Client: My minibinder covers a patch of helices and loops on WhiB5, a transcriptional regulator from Mycobacterium tuberculosis, and pairs a strand with its extended tail.

The target is: MAHPCATDPELWFGYPDDDGSDGAAKARAYERSATQARIQCLRRCPLLQQRRCAQHAVEHRVEYGVWAGIKLPGGQYRKREQLAAAHDVLRRIAGGEINSRQLPDNAALLARNEGLEVTPVPGVVVHLPIAQVGPQPAA

The starting binder is: SNLSPEEKARRLLELAFEKVEELPFDEANYGVVEFRFEGGRSLKFEFWFDEKGRIIEIGLLLIVRGKAEYLPQEEIPKKFPEKLKKFLRKVQ

Computed backbone of the complex, before any changes:
């Protein structure tokens, strides 16, 4: 199965570290792209695939991109602390201590996809009244 | 409202499994059965499938006004009834 974050590596792995002139717009575009990659990764990777992706990133010392729902900050020296923290999370995901979807920021992403560029997802919506949850849903 | 949280959780899970059969699984290995309630509340039952269309993993998002909590498969039997009790009472 194709890795969710591999479709456009430069788009997903780029980090605007060098320019200040129009950096705000570039940073917003990069953040939207990384957010889409995180959503795709979290939706398309069942737990075993999530662990494999995390394992791969740790084993190969990956510095860029989105892996197991975790955005990597890049290889610049000034970001070494952020990179180390991200790899610690990835090691815990690979080891099964953490499900990436349980991280609060990732759960929030999955809940709020209406306000972002929506990736089509097969689904069924059932509307239920709160007061009647028990008597009606089983029919 | 007469049902215990455990029975309500069981019925919602059973309904989710019934509805999952309506999902196409031709190219996608992932699908969602979402129950939407009043007050910006929803439950998203997430399903992952193998190549034969068999369910290989389930997850649950409990969503209240954009705030979400995720329960992985092994936690659903243990935690969903109590969390559902809170979920149903948060918005009156």
């Amino acid at each position: 199965m194709a890795h969710p974050c591999a479709t456009d590596p430069e788009l997903w792995f780029g980090y605007p570290d060098d320019d200040g002139s129009d950096g705000a717009a570039k940073a917003r575009a990069y953040e939207r792209s990384a957010t889409q990659a995180r959503i795709q990764c979290l939706r398309r990777c069942p737990l075993l695939q999530q662990r494999r992706c995390a394992q791969h990133a740790v084993e190969h010392r990956v510095e860029y991109g989105v892996w197991a729902g975790i955005k990597l900050p890049g290889g610049q020296y000034r970001k070494r602390e952020q990179l180390a923290a991200a790899h610690d999370v990835l090691r815990r995901i690979a080891g099964g201590e953490i499900n990436s979807r349980q991280l609060p920021d990732n759960a929030a992403l999955l809940a709020r996809n209406e306000g972002l560029e929506v990736t089509p997802v097969p689904g069924v919506v059932v509307h239920l009244p709160i007061a009647q949850v028990g008597p009606q849903p089983a029919a | 409202s007469n049902l215990s949280p455990e029975e309500k959780a069981r019925r919602l899970l059973e309904l989710a499994f019934e509805k999952v059969e309506e999902l196409p699984f031709d190219e996608a290995n992932y699908g969602v059965v979402e129950f939407r309630f009043e007050g910006g509340r929803s439950l998203k039952f997430e399903f992952w499938f193998d190549e034969k269309g068999r369910i290989i993993e389930i997850g649950l998002l409990l969503i209240v006004r954009g705030k979400a909590e995720y329960l992985p498969q092994e936690e659903i039997p243990k935690k969903f009834p109590e969390k559902l009790k809170k979920f149903l009472r948060k918005v009156q």

Consultant: Every structure and binding effect we discuss is predicted by computer, not measured at the bench.

Client: What happens with binder Glu18 to Lys and Gly31 to Ala?

Consultant: Glu18, in the first helix, has no steady contact, and Gly31, in the first strand, grazes target Pro122. Computed binding is about unchanged. Ala31 rests against Pro122 to no evident benefit, so the start remains the running best.

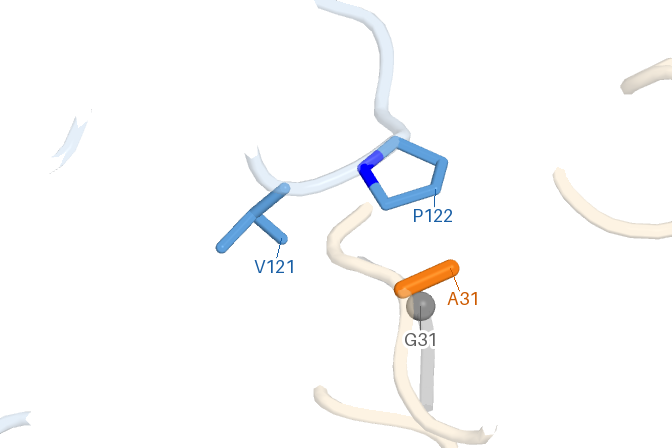
Gly31 to Ala near target Val121 and Pro122, with the old side chain gray, the new orange and target residues blue. These views use one predicted model apiece and draw its polar contacts as dashes; the text goes by what most predictions agree on, which may be fewer bonds.

Client: And Ser1 to Ile, Glu34 to Trp and Phe35 to Leu?

Consultant: Ser1 is free of the target. In the first strand, Glu34 pairs its backbone with target Val124 and Val126, while Phe35 meets Val126 and Leu128. The modelled interface holds level, so nothing is kept. Trp34 adds contact with target Val125, but the backbone pairing, which persists, may matter more.

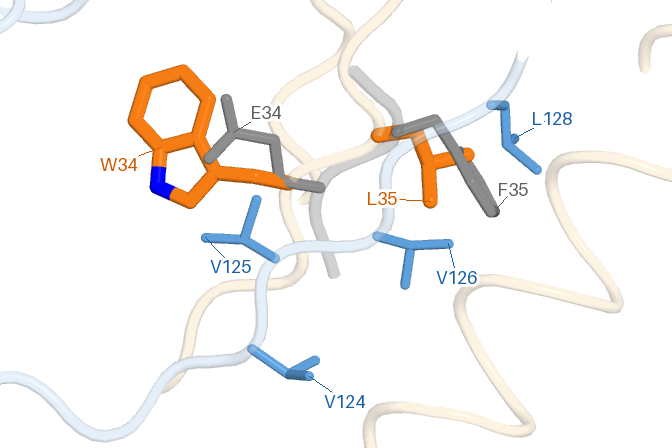
Glu34 to Trp and Phe35 to Leu beside target Val124, Val125, Val126 and Leu128.

Client: What about Arg41 to Met?

Consultant: Arg41, in the second strand, lies against target Ile130. Computed binding hardly moves, and arginine stays. Met41 loses that contact, suggesting it is dispensable.

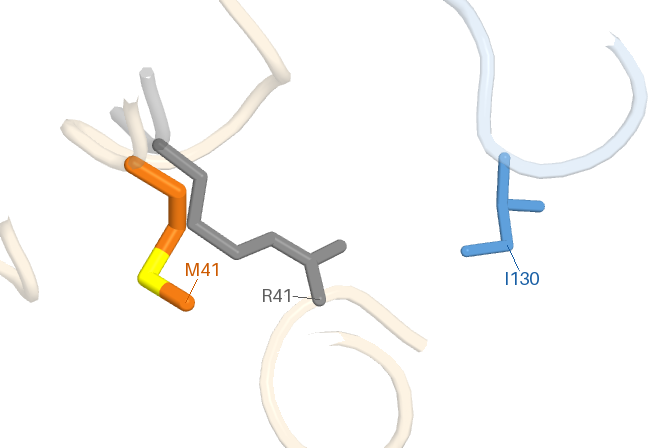
Arg41 to Met near target Ile130.

Client: Val33 to Ile with Leu61 to Tyr?

Consultant: Val33 brushes target Val124, and Leu61, in the third strand, sits on target Ala107 and Leu110. Computed binding goes down sharply, and the variant is dropped. No reliable bound arrangement emerges. Tyrosine may crowd the target helix, but neither substitution is isolated.

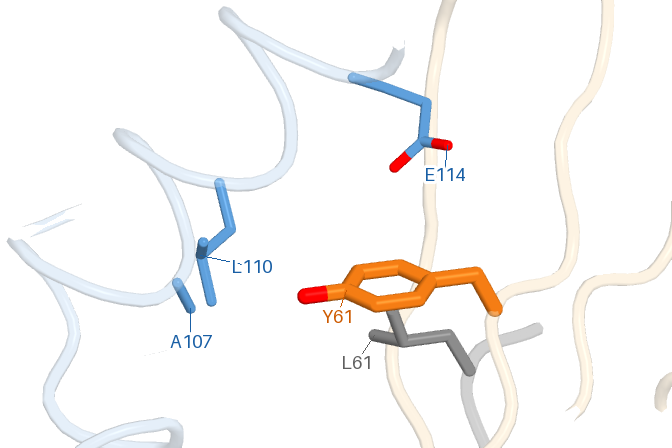
Leu61 to Tyr near target Ala107, Leu110 and Glu114.

Client: How do Glu38 to Asp and Trp48 to Phe fare?

Consultant: Glu38 touches target Pro129 and Ile130, hydrogen-bonding to the latter's backbone. Trp48, in the second strand, bonds to the backbone of target Arg43 and leans on Pro46 and Arg101. The modelled interface improves, making this the running best. Asp38 has no steady contact, while Phe48 loses the bond but meets target Arg43, Cys45, Pro46 and Arg101. These contacts don't settle which substitution helps.

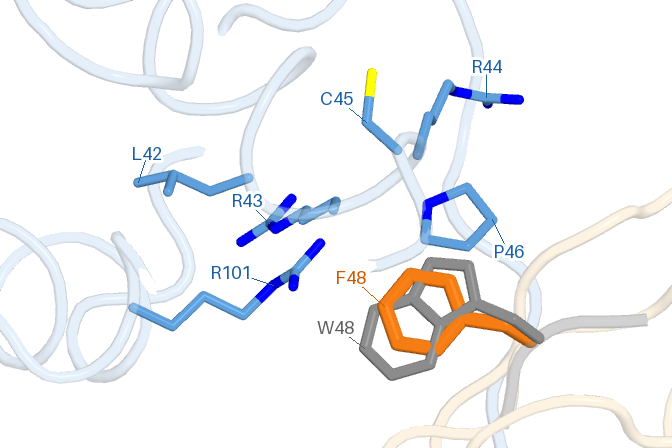
Trp48 to Phe among target Arg43, Cys45, Pro46 and Arg101.

Client: What does Glu46 to Trp do?

Consultant: Glu46, in the second strand, only skims target Arg101 and Leu110. Computed binding goes up, and Trp46 is carried forward. It presses against target Arg43 and Leu110, probably because its broad ring covers the leucine and the arginine's hydrocarbon stem better than a carboxylate can.

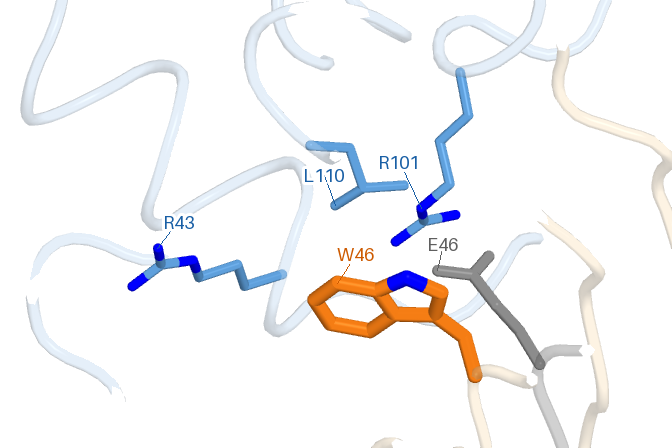
Glu46 to Trp beside target Arg43, Arg101 and Leu110.

Client: And Phe48 to Trp on that background?

Consultant: Phe48 now touches target Arg44, Cys45, Pro46 and Arg101. Computed binding stays about level, so Phe48 remains. Tryptophan regains the bond to target Arg43, yet either ring seems to serve. That hints that Asp38 contributed earlier, though the background differs.

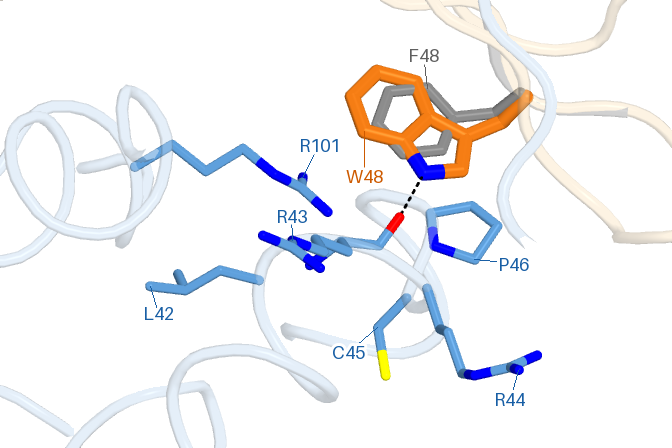
Phe48 to Trp near target Arg43, Pro46 and Arg101, with the old binder overlaid on the new pose.

Client: Tyr30 to Pro, Leu61 to Ile and Tyr70 to Phe?

Consultant: Tyr30, in the first strand, contacts target Arg43, Arg44, Leu116 and Pro129. Leu61 covers target Ala107, Leu110 and Ala111, and Tyr70, in the fourth strand, meets Arg101, Gln102 and Leu110. The modelled interface deteriorates, so none is kept. Pro30 retains only Arg43 of its old partners, Ile61 loses Ala107, and binder Phe48 loses contacts too, although Phe70 keeps its partners. Proline may disturb the strand, but the blame could be shared.

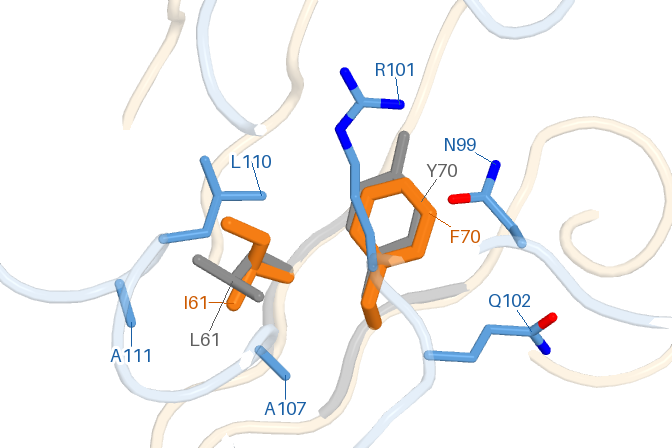
Tyr70 to Phe and Leu61 to Ile near target Arg101, Gln102, Ala107 and Leu110, with the old binder overlaid.

Client: What of Lys44 to Val with Tyr70 to Leu?

Consultant: Lys44, in the second strand, hydrogen-bonds to target Asn113 and the backbone of Ala111. Tyr70 lies across target Arg101, Gln102 and Leu110. Computed binding goes down steeply, and the running best stands. The binder cannot be placed with confidence. Valine's side chain cannot donate hydrogen bonds and leucine lacks a flat ring, so either loss could matter.

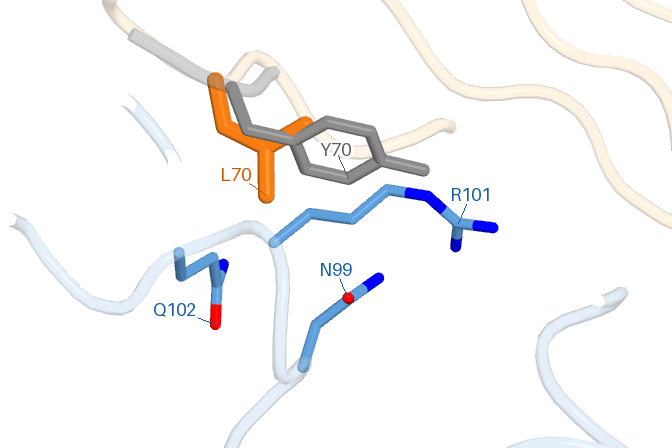
Tyr70 to Leu near target Asn99, Arg101 and Gln102, with the old binder overlaid.

Client: Tyr30 to His and Phe35 to Leu?

Consultant: Tyr30 touches target Arg43, Arg44, Leu116 and Pro129, and Phe35 now meets Val124. The modelled interface is much the same, and neither is adopted. His30 keeps both target arginines, suggesting another ring can do that job, while Leu35 reaches target Val126 and Leu128.

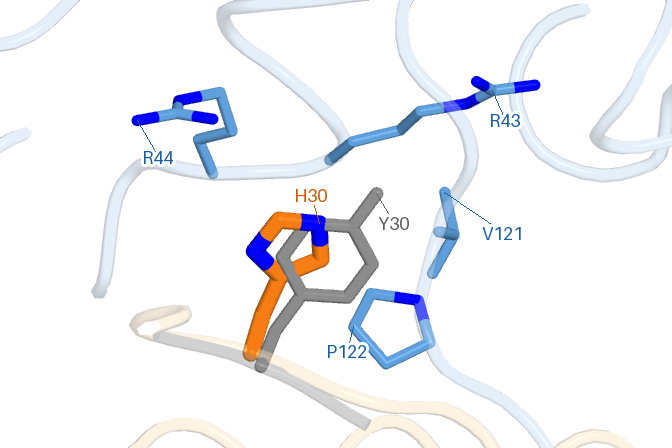
Tyr30 to His near target Arg43, Arg44 and Val121, with the old binder overlaid.

Client: How about Lys44 to Arg, Phe48 to Trp and Lys90 to Ser?

Consultant: Lys44 bonds to target Ala111 and Asn113, Phe48 sits at the patch around target Pro46, and Lys90, in the second helix, has no steady contact. Computed binding goes up, and all three join the running best. The pose shifts. Binder Arg44 bonds to target Asn113 and the backbones of Leu110, Ala111 and Arg112, Trp48 bonds to target Arg43, and Ser90 stays free. Arginine's spread of hydrogen-bond donors plausibly suits the carbonyls at this helix end, but no variant isolates it.

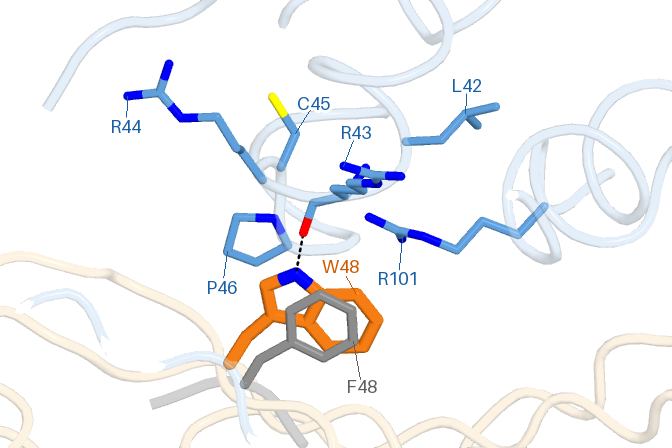
Phe48 to Trp among target Arg43, Cys45, Pro46 and Arg101.

Client: And binder Val32 to Ile, Arg44 to Glu and Trp46 to Phe?

Consultant: Val32, in the first strand, grazes target Val125 to His127. Arg44 holds the helix end, and Trp46 covers target Arg43 and Leu110. The modelled interface deteriorates, so the variant is set aside. In a shifted pose, Ile32 pairs with the target's tail and Phe46 keeps both partners, but Glu44 scarcely reaches Leu110. Its lost hydrogen bonds are a likely, though unproven, cause.

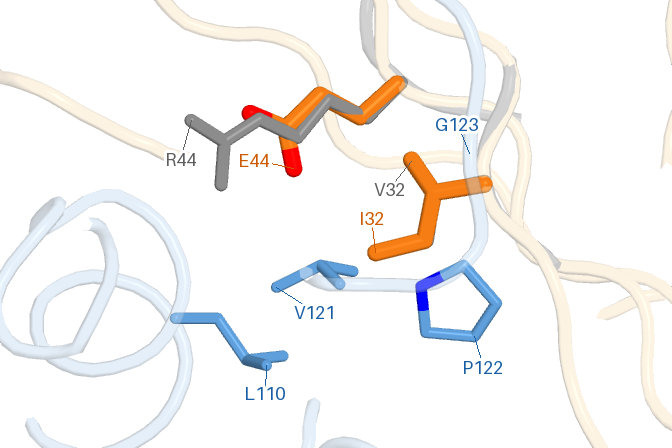
Val32 to Ile and Arg44 to Glu near target Leu110, Val121 and Pro122, with the old binder overlaid.

Client: What does Glu22 to Met do?

Consultant: Glu22, in the first helix, has no lasting target contact. Computed binding is essentially unchanged, and glutamate stays. The pose shifts, but Met22 finds no partner either, which probably explains the indifference.

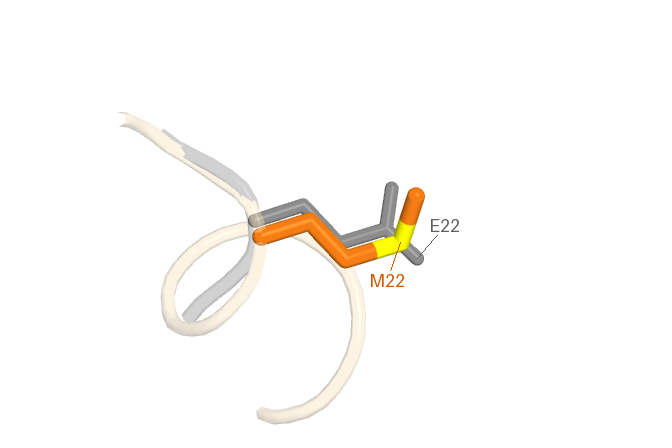
Glu22 to Met, with the old binder overlaid and no target residue close enough to draw.

Client: Phe35 to Leu, Trp46 to Leu and Tyr70 to Phe?

Consultant: Phe35 brushes target Gly123, and Trp46 covers Arg43 and Leu110. Tyr70 meets target Arg101, Gln102 and Leu110, its backbone bonding to Gln102. Computed binding goes down, and none is retained. As the pose shifts, Leu35 gains tail contacts, but Leu46 loses Arg43, Phe70 loses Gln102, and binder Arg44 sheds some bonds. Leu35 appeared in neutral variants, so suspicion falls more on the other two.

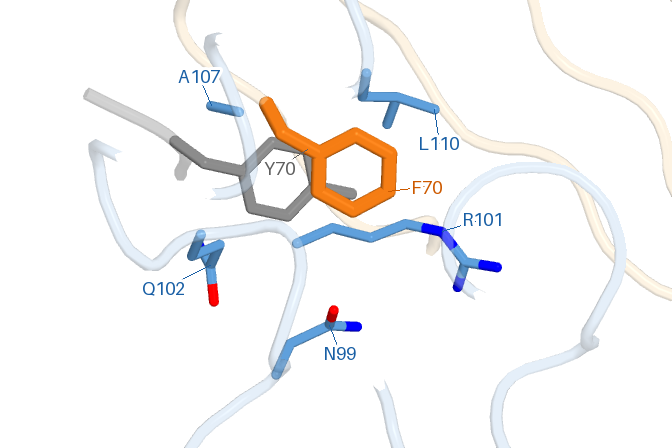
Tyr70 to Phe near target Arg101, Gln102 and Leu110.

Client: Ala28 to His with Val32 to Phe?

Consultant: Ala28, in a loop, touches target Pro129, and Val32 skims Val125 to His127. The modelled interface neither improves nor deteriorates appreciably, so the running best stands. His28 bonds to the backbone of target Pro120, and Phe32 nestles against Leu116 and the tail. However, the pose shifts and binder Arg44 loses some contacts, perhaps offsetting those gains.

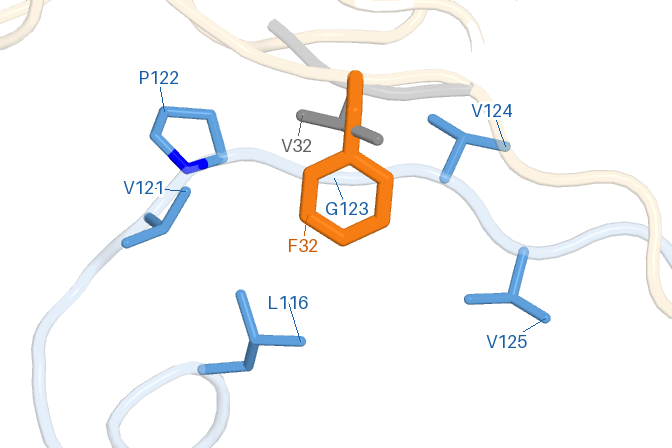
Val32 to Phe near target Leu116, Val121, Pro122 and Gly123, with the old binder overlaid.

Client: Which design is best overall?

Consultant: The one carrying Glu38 to Asp, Lys44 to Arg, Glu46 to Trp and Lys90 to Ser, with Trp48 restored. Its computed binding is far above the start's, and its interface is confidently predicted.

Its sequence is: SNLSPEEKARRLLELAFEKVEELPFDEANYGVVEFRFDGGRSLRFWFWFDEKGRIIEIGLLLIVRGKAEYLPQEEIPKKFPEKLKKFLRSVQ

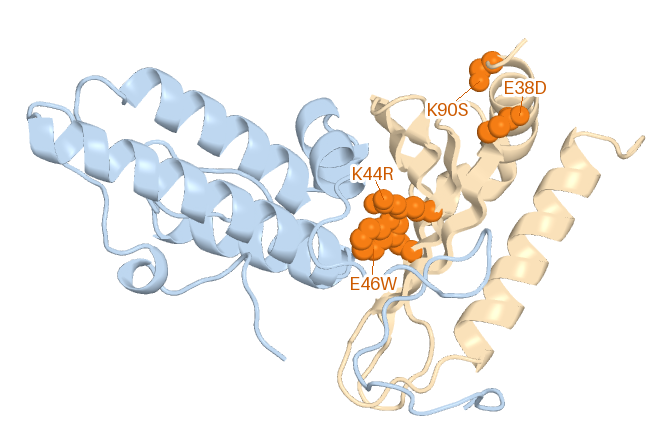
The final complex, with the target pale blue, the binder pale orange and side chains that differ from the start as orange spheres.

Client: So what does this target want from a binder?

Consultant: The predictions favor a sheet that presents rings and hydrogen-bond donors to the target's helices and neighboring loops. That means binder Trp46 over target Arg43 and Leu110, the only gain traced to a single substitution, and tryptophan or phenylalanine at binder position 48 against target Pro46 and Arg101. Combined variants suggest a long donor, preferably arginine, at binder position 44, with Leu61, Tyr70 and a ring at position 30 retained.

They disfavor variants with valine or glutamate at binder position 44, smaller side chains at 46, proline at 30, or replacements at 61 and 70, though these all come alongside other substitutions. Along the target's tail, keep the backbone pairing through binder position 34; extra side-chain contact with that tail brings no clear predicted gain.